Tuning a minibinder against the helices of Gll0863

Gll0863 is a bacterial protein, and the sequence used here may be just one domain of it. The site is a helical surface where hydrophobic side chains lie among charged and polar ones. The binder is a 64-residue miniprotein that meets it with two helices and the loop between them.

Target sequence: MHRPWSILAAGLWLAGLGAFASPGGSHSETPFLQAMEDMHRAMAALPAGGDTDRDFAGLMLLHHRGAIDMARAQLLHGKDPALRRLAQEIVIEQQAEIELMRLWLARQR

Starting binder: DDYIEWIARRFIEVYERLAEEADVGFNPESMRRAFRELIRLLVTDEEMAERGQAFVDDYLRRRQ

The two are predicted to dock like this:
């Protein structure tokens, strides 16, 4: 991982490296940074209401989507068999957890 | 070597364990929906995705 700082990030982006003249968005050098940025933005927009159970389910659901995005990046770009197997398990497990949190949230109306 | 069946079996195992631990009750529609979302994340081949969904749907019918 050699890079200047910098500025760079990638994911599935690739609009033109941009070339420095690429003002349209984040230039994450890795899809992991893009997944983290997206996750943090979503979590910051979700107001915490002070109820621990509801805040846990809402925030953890968004956290899991970011973890799934990172695992998908590993499946798309990674080559190590053990890490690819782990990434598959992460997607499977956390998608199930997301659905159960959604179900719980729906019952709290 | 059926990758999609492995995914489906693994997902069913995980979902049922988590649903039991969370004491939310078995919800076939929830499992079916969550698997559909999982397949969109992992598989781009539509025939493979259909086979996986059919595997889960068939499991749910037998579980009844």
């Amino acid at each position: 991982m050699h890079r200047p700082w910098s500025i760079l990030a990638a994911g599935l982006w690739l609009a033109g490296l941009g070339a420095f003249a690429s003002p349209g968005g984040s230039h994450s050098e890795t899809p992991f940074l893009q997944a983290m940025e997206d996750m943090h933005r979503a979590m910051a927009a979700l107001p915490a209401g002070g109820d621990t159970d509801r805040d846990f389910a809402g925030l953890m659901l968004l956290h899991h989507r970011g973890a799934i995005d990172m695992a998908r990046a590993q499946l798309l770009h990674g080559k190590d068999p053990a890490l690819r197997r782990l990434a598959q398990e992460i997607v499977i497990e956390q998608q199930a957890e997301i659905e159960l949190m959604r179900l719980w949230l729906a019952r709290q109306r | 070597d059926d990758y999609i069946e492995w995914i489906a079996r693994r997902f069913i195992e995980v979902y049922e364990r988590l649903a039991e631990e969370a004491d939310v009750g078995f919800n076939p529609e929830s499992m079916r929906r969550a698997f559909r979302e999982l397949i969109r994340l992992l598989v781009t081949d539509e025939e493979m995705a259909e086979r996986g969904q059919a595997f889960v749907d068939d499991y749910l019918r037998r579980r009844q």

Every structure and outcome here is computed, and no affinity has been measured.

At the start, the binder's first helix runs along the target from Gln88 to Leu100, its loop reaches Leu103 and Arg107, and its second helix extends from Glu99 back toward Ile68 and Arg72. In the discussion below, residues numbered 68 and above are the target's and the rest are the binder's. The starting design is the first running best.

The first trial is Arg10→Asp/Leu18→Tyr. In the first helix, Arg10 forms a salt bridge with Glu89 and rests on Ile92, while Leu18 lies against Glu97. The predicted effect on binding is a large reduction. No reliable pose emerges, so the new contacts are unknown. Placing an acid opposite Glu89 is a plausible cause, though the tyrosine may contribute.

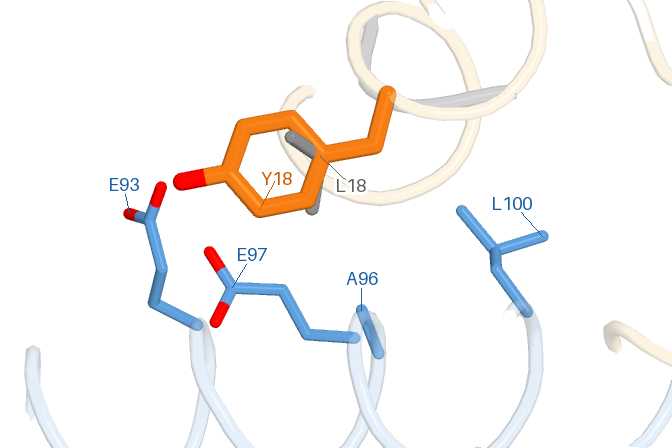
Leu18→Tyr laid onto the earlier pose near target Glu93, Ala96, Glu97 and Leu100, with the old side chain gray, the new one orange and target residues blue. Only one of the repeated predictions is pictured each time, with dashes for its possible hydrogen bonds; the description keeps to bonds found in a majority of the models.

Next comes Trp6→Ile/Leu41→Met. Trp6 covers Ile92; Leu41, in the second helix, sits against Ile68, Arg72 and Val91 and hydrogen-bonds to Arg72 through its backbone. Checked in silico, this looks like a downgrade. Ile6 makes no lasting contact, and Met41 keeps Ile68 and the backbone bond but trades Val91 for Gln95. Either loss of hydrophobic cover could be responsible.

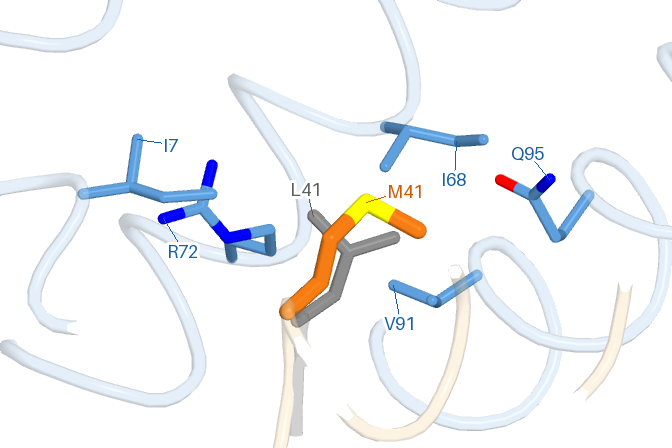
Leu41→Met among target Ile68, Arg72, Val91 and Gln95, with the old binder laid onto the new pose.

Val24→Glu changes a loop residue that touches Leu103 and offers a backbone hydrogen bond to Arg107. The variant behaves as an improved binder in the prediction and becomes the running best. Glu24 forms a salt bridge with Arg107, which probably explains the gain: an opposite charge suits arginine better than a small hydrocarbon does.

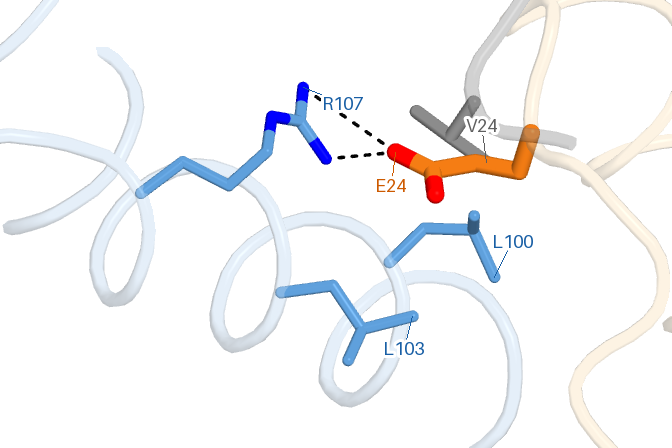
Val24→Glu beside target Leu100, Leu103 and Arg107.

In Asn27→Lys/Leu41→Ile, the loop's Asn27 only grazes Leu103, while Leu41 occupies its patch on Ile68, Arg72 and Val91. Predicted affinity stands below that of the running best. Lys27 settles against Leu103, and Ile41 keeps the packing but loses the backbone bond to Arg72. The two effects cannot be separated.

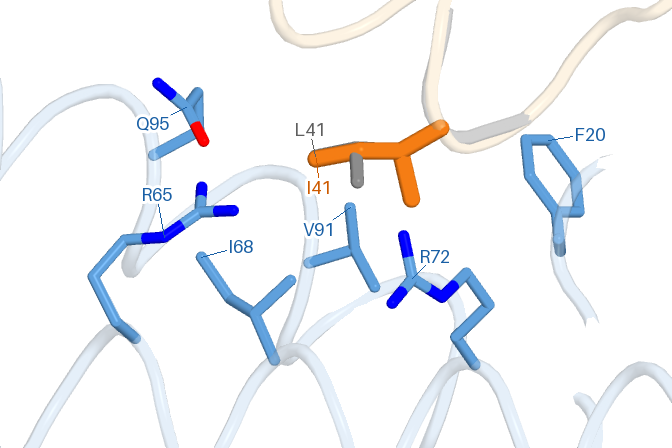
Leu41→Ile near target Ile68, Arg72, Val91 and Gln95, with the old binder laid onto the new pose.

Ala34→Ser/Leu41→Ala alters the same leucine and a second-helix alanine that lies against Glu99. What this does to modelled binding is reduce it. Ser34 adds hydrogen bonds to Gln95, but Ala41 hardly reaches Arg72 or Val91. The new polar contacts may not make up for uncovering that patch.

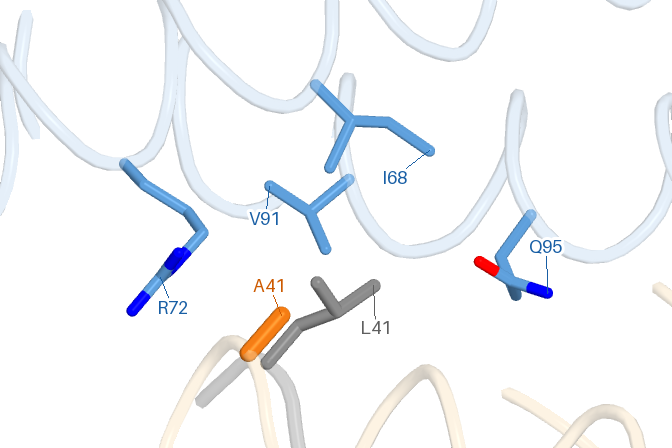
Leu41→Ala facing target Ile68, Arg72, Val91 and Gln95.

Ser30→Ala/Arg36→Ser also falls in the second helix. Ser30 hydrogen-bonds to Glu99 and touches Leu103, whereas Arg36 has no regular partner on the target. In silico it looks like an upgrade, and both mutations are carried forward. Ala30 keeps the packing without the hydrogen bond, Ser36 stays off the target, and Glu24 now leans on Leu103. Alanine favors helices and suits a neighboring leucine, which may help, but neither mutation is tested alone.

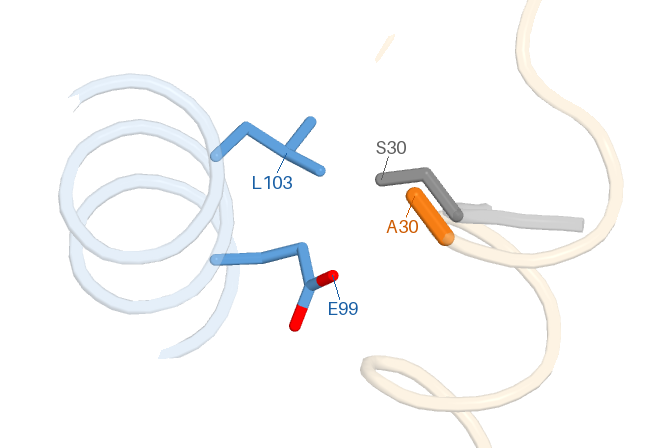
Ser30→Ala next to target Glu99 and Leu103.

Tyr3→Phe/Val43→Ile removes the hydroxyl from a tyrosine that rests on Gln88 and enlarges a loop valine with no stable target contact. The variant is predicted to be a severely compromised binder. The pose shifts, Phe3 only brushes Gln88, Ile43 remains unengaged, and Glu24 leaves Leu103. The hydroxyl may help position this end of the first helix.

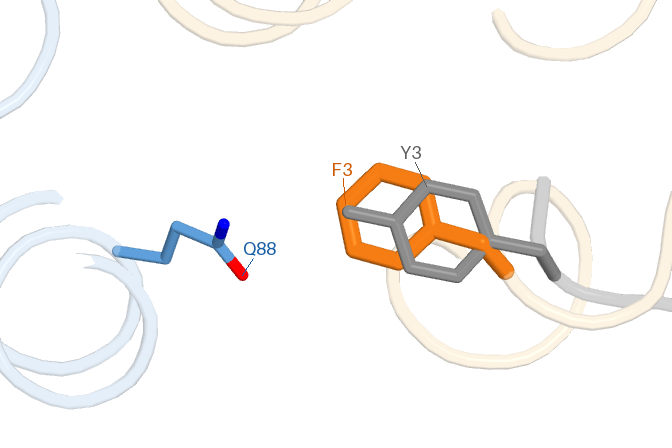
Tyr3→Phe by target Gln88, with the old binder laid onto the new pose.

Tyr3→Phe/Asn27→Ser pairs that mutation at the Gln88 contact with shortening of the asparagine that skims Leu103. Computed affinity stands far below that of the running best. The binder moves again: Phe3 lands on Ile92, Ser27 has no steady partner, and Glu24 loses its packing on Leu100 and Leu103. Suspicion falls on the shared phenylalanine, without ruling out its companions.

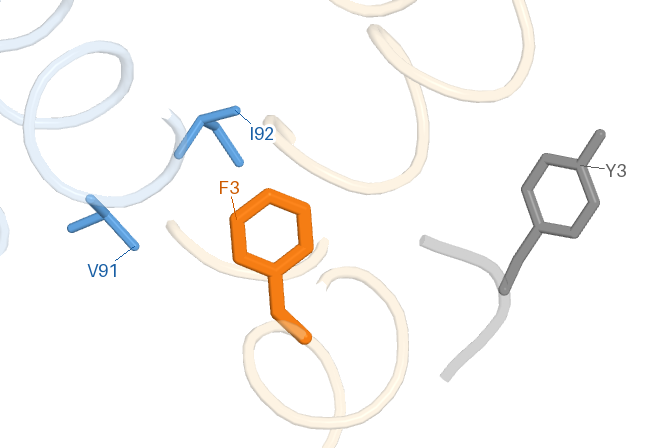
Tyr3→Phe near target Val91 and Ile92, with the old binder laid onto the new pose.

Glu37→Lys reverses the charge of a second-helix residue that hydrogen-bonds to Gln95 and forms a salt bridge with Arg102. The expected effect is to weaken binding. Both interactions vanish, Lys37 sits near the similarly charged Arg102, and Phe11 lifts off Ile92 and Ala96. Exchanging attraction for repulsion is the likely reason.

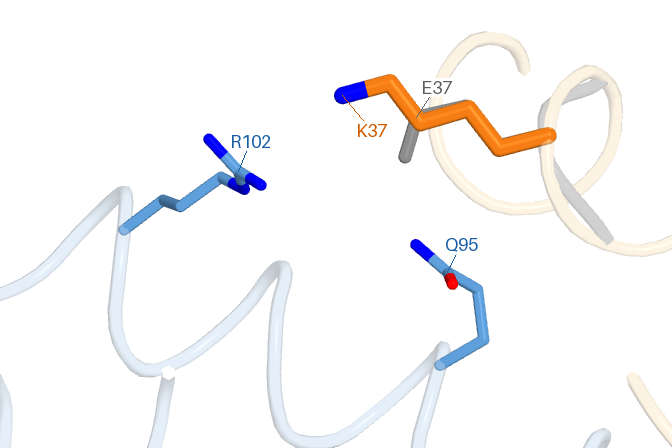
Glu37→Lys near target Gln95 and Arg102, with the old binder laid onto the new pose.

Ala34→Gly/Leu38→Ala trims the alanine against Glu99 and a leucine spanning Val91, Ile92 and Gln95. The computed result looks like a downgrade. Gly34 makes only glancing contact, and Ala38 retains just Gln95. Glycine tends to destabilize helices, and the combined loss of packing may be too much.

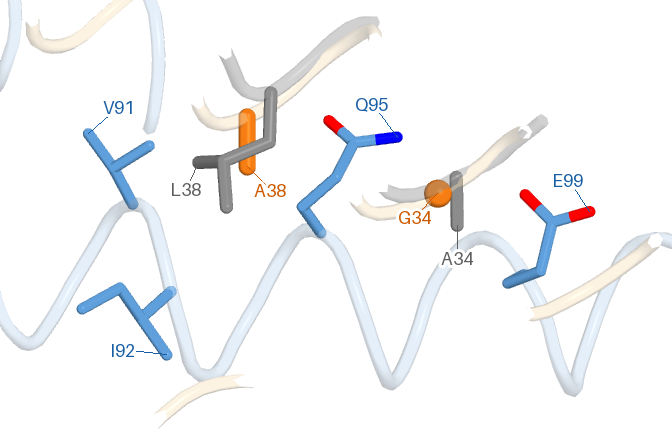
Ala34→Gly/Leu38→Ala opposite target Val91, Ile92, Gln95 and Glu99.

Tyr15→Phe/Val43→Ile changes a first-helix ring lying across Ala96, Glu99 and Leu100, along with the unengaged valine. In the model it behaves as a poorer binder. Phe15 keeps the same neighbors and Ile43 gains none, but Glu37 loses its bonds to Gln95 and Arg102. The contacts at the mutated positions do not explain this.

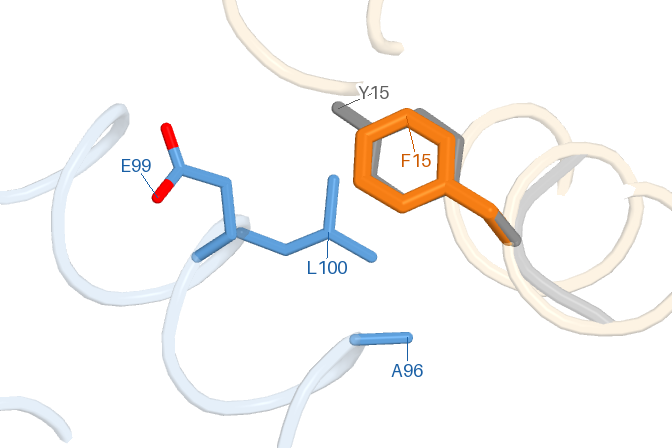
Tyr15→Phe over target Ala96, Glu99 and Leu100, with the old binder laid onto the new pose.

Arg10→Asn/Glu37→Arg replaces the salt-bridge partners of Glu89 and Arg102. Predicted affinity falls far below that of the running best, and the variant has no dependable pose. Asparagine cannot supply Arg10's charge, and Arg37 would presumably repel Arg102, consistent with the earlier charge reversals at these positions.

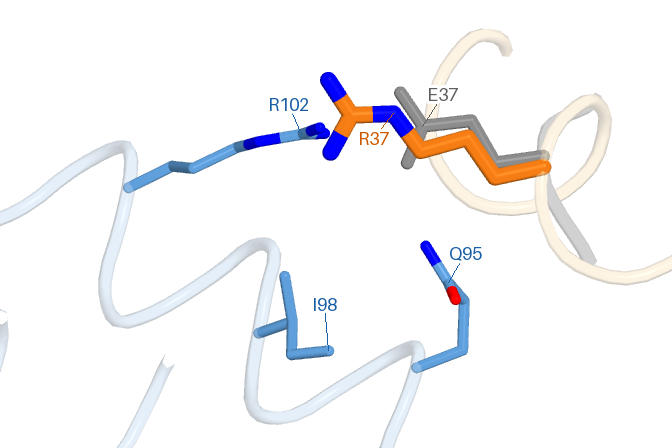
Glu37→Arg laid onto the earlier pose near target Gln95, Ile98 and Arg102.

Phe11→Tyr/Tyr15→Phe moves a hydroxyl between rings: Phe11 sits on Ile92 and Ala96, and Tyr15 on Ala96, Glu99 and Leu100. The swap reduces predicted binding. Phe15 again preserves its contacts, while Tyr11 scarcely meets Ile92. A hydroxyl may fit poorly on that nonpolar patch, although Phe15 was also part of another weaker variant.

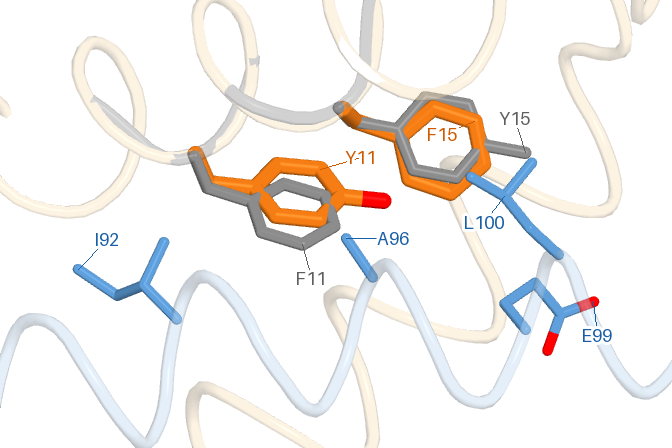
Phe11→Tyr/Tyr15→Phe along target Ile92, Ala96, Glu99 and Leu100, with the old binder laid onto the new pose.

Leu38→Ala/Leu41→Val shrinks neighboring leucines. Leu38 touches Val91, Ile92 and Gln95, while Leu41 now contacts only Arg72, through packing and its backbone bond. Checked in silico, it looks like an upgrade and becomes the running best. Ala38 keeps Gln95, Val41 reaches Ile68, Arg72 and Val91, and Leu42 picks up Gln88. The smaller pair may let the helix seat better. Context seems to matter, since Ala38 fared worse alongside Gly34, and Ile41 touched the same residues as Val41 in a weaker design.

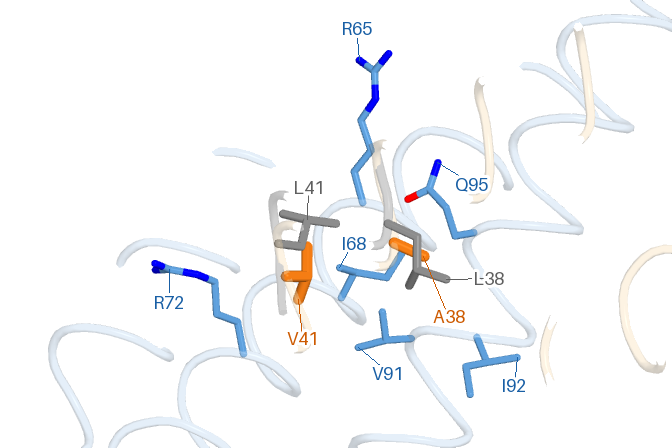
Leu38→Ala/Leu41→Val against target Ile68, Arg72, Val91, Ile92 and Gln95.

In Arg17→Asp/Asn27→Ser, Arg17 has no persistent target contact in the running best, and Asn27 just brushes Leu103. The variant is modelled as a badly compromised binder. Neither new residue engages the target, and Glu24 slips off Leu100. The contacts explain little, though Asp17 adds negative charge near an acidic stretch, where Arg17 originally paired with Glu93.

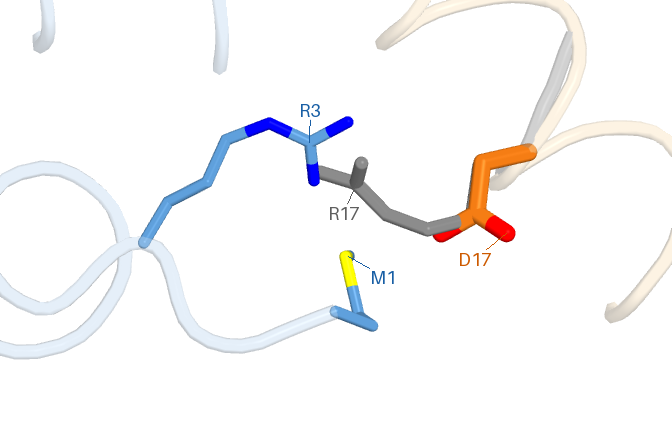
Arg17→Asp with target Met1 and Arg3, the old binder laid onto the new pose.

Ala19→Leu enlarges a first-helix residue at the fringe of Leu100. Expected affinity stands far below that of the running best. Leu19 gains no real packing there, and Glu24 loses its hold on Leu100 while Trp6 and Leu18 add contacts elsewhere. The extra bulk may disturb the nearby loop.

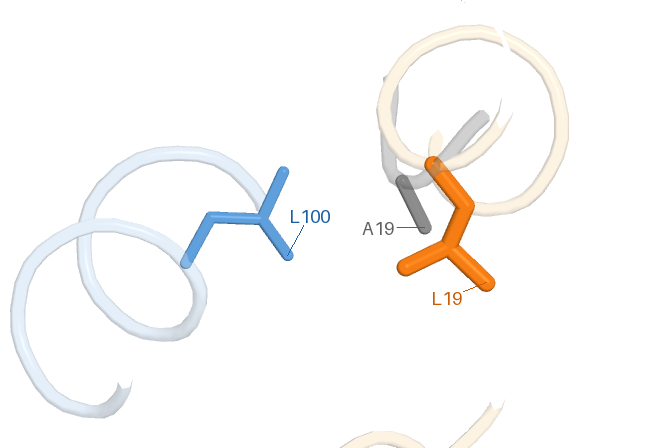
Ala19→Leu beside target Leu100.

Tyr3→Phe/Ala22→His changes the tyrosine, now hydrogen-bonded to Gln88, and an alanine that lightly touches Leu100. The predicted effect is reduced binding. Phe3 rests on Gln88 without the bond, and His22 packs against Leu100. Once more the missing hydroxyl is a likely, but unisolated, cause.

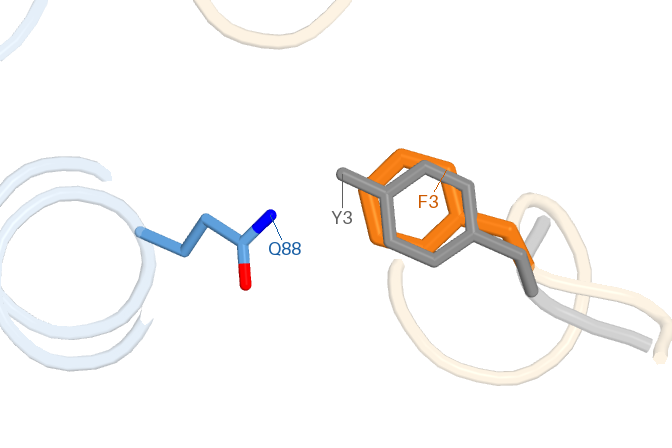
Tyr3→Phe next to target Gln88.

Glu24→Asp/Ala30→Ser shortens the glutamate that pairs with Arg107 and lies on Leu100 and Leu103, and restores the serine against Glu99 and Leu103. In silico it looks like a large downgrade. Asp24 keeps the salt bridge but loses both leucines, and Ser30 regains its hydrogen bond to Glu99. Glutamate's length probably matters along with its charge, though the serine may share the blame.

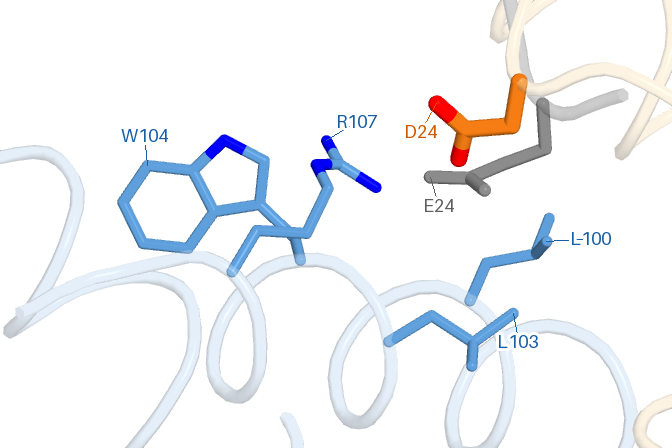
Glu24→Asp among target Leu100, Leu103, Trp104 and Arg107.

The best design overall carries Val24→Glu/Ser30→Ala/Arg36→Ser/Leu38→Ala/Leu41→Val. It is predicted to bind far better than the start, with a confidently modelled interface.

Final binder: DDYIEWIARRFIEVYERLAEEADEGFNPEAMRRAFSEAIRVLVTDEEMAERGQAFVDDYLRRRQ

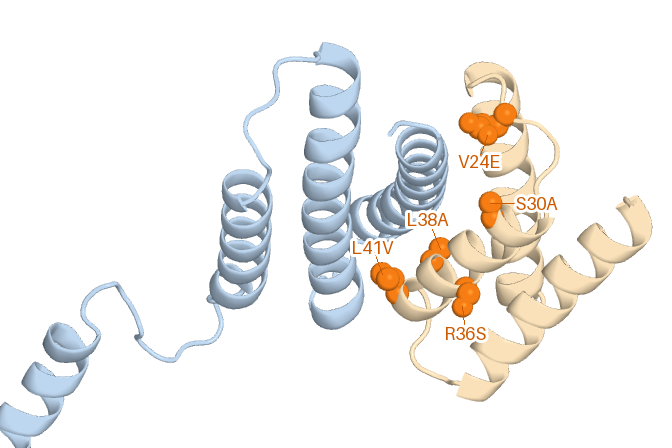
The final complex, with the target pale blue, the binder pale orange and side chains that differ from the start as orange spheres.

The predictions favor a binder that matches this target's charges: arginine at binder position 10 for Glu89, glutamate at 37 for Gln95 and Arg102, and glutamate at 24, long enough to cover Leu100 and Leu103 while reaching Arg107. Arg33, never mutated, pairs with Glu99. Between these, they favor Phe11 on Ile92 and Ala96, Tyr15 on Ala96 and Glu99, and Tyr3 with its hydroxyl available to Gln88. The second helix does best with alanines at 30, 34 and 38 and a compact valine at 41 against Ile68, Arg72 and Val91, beside Leu42.

The clearest things to avoid, on these predictions, are a positive charge at 37 and a bulky leucine at 19. Evidence from paired mutations also argues against losing the charge at 10, putting an acid at 17, shortening 24, removing either tyrosine hydroxyl, or cutting 34 to glycine or 41 to alanine.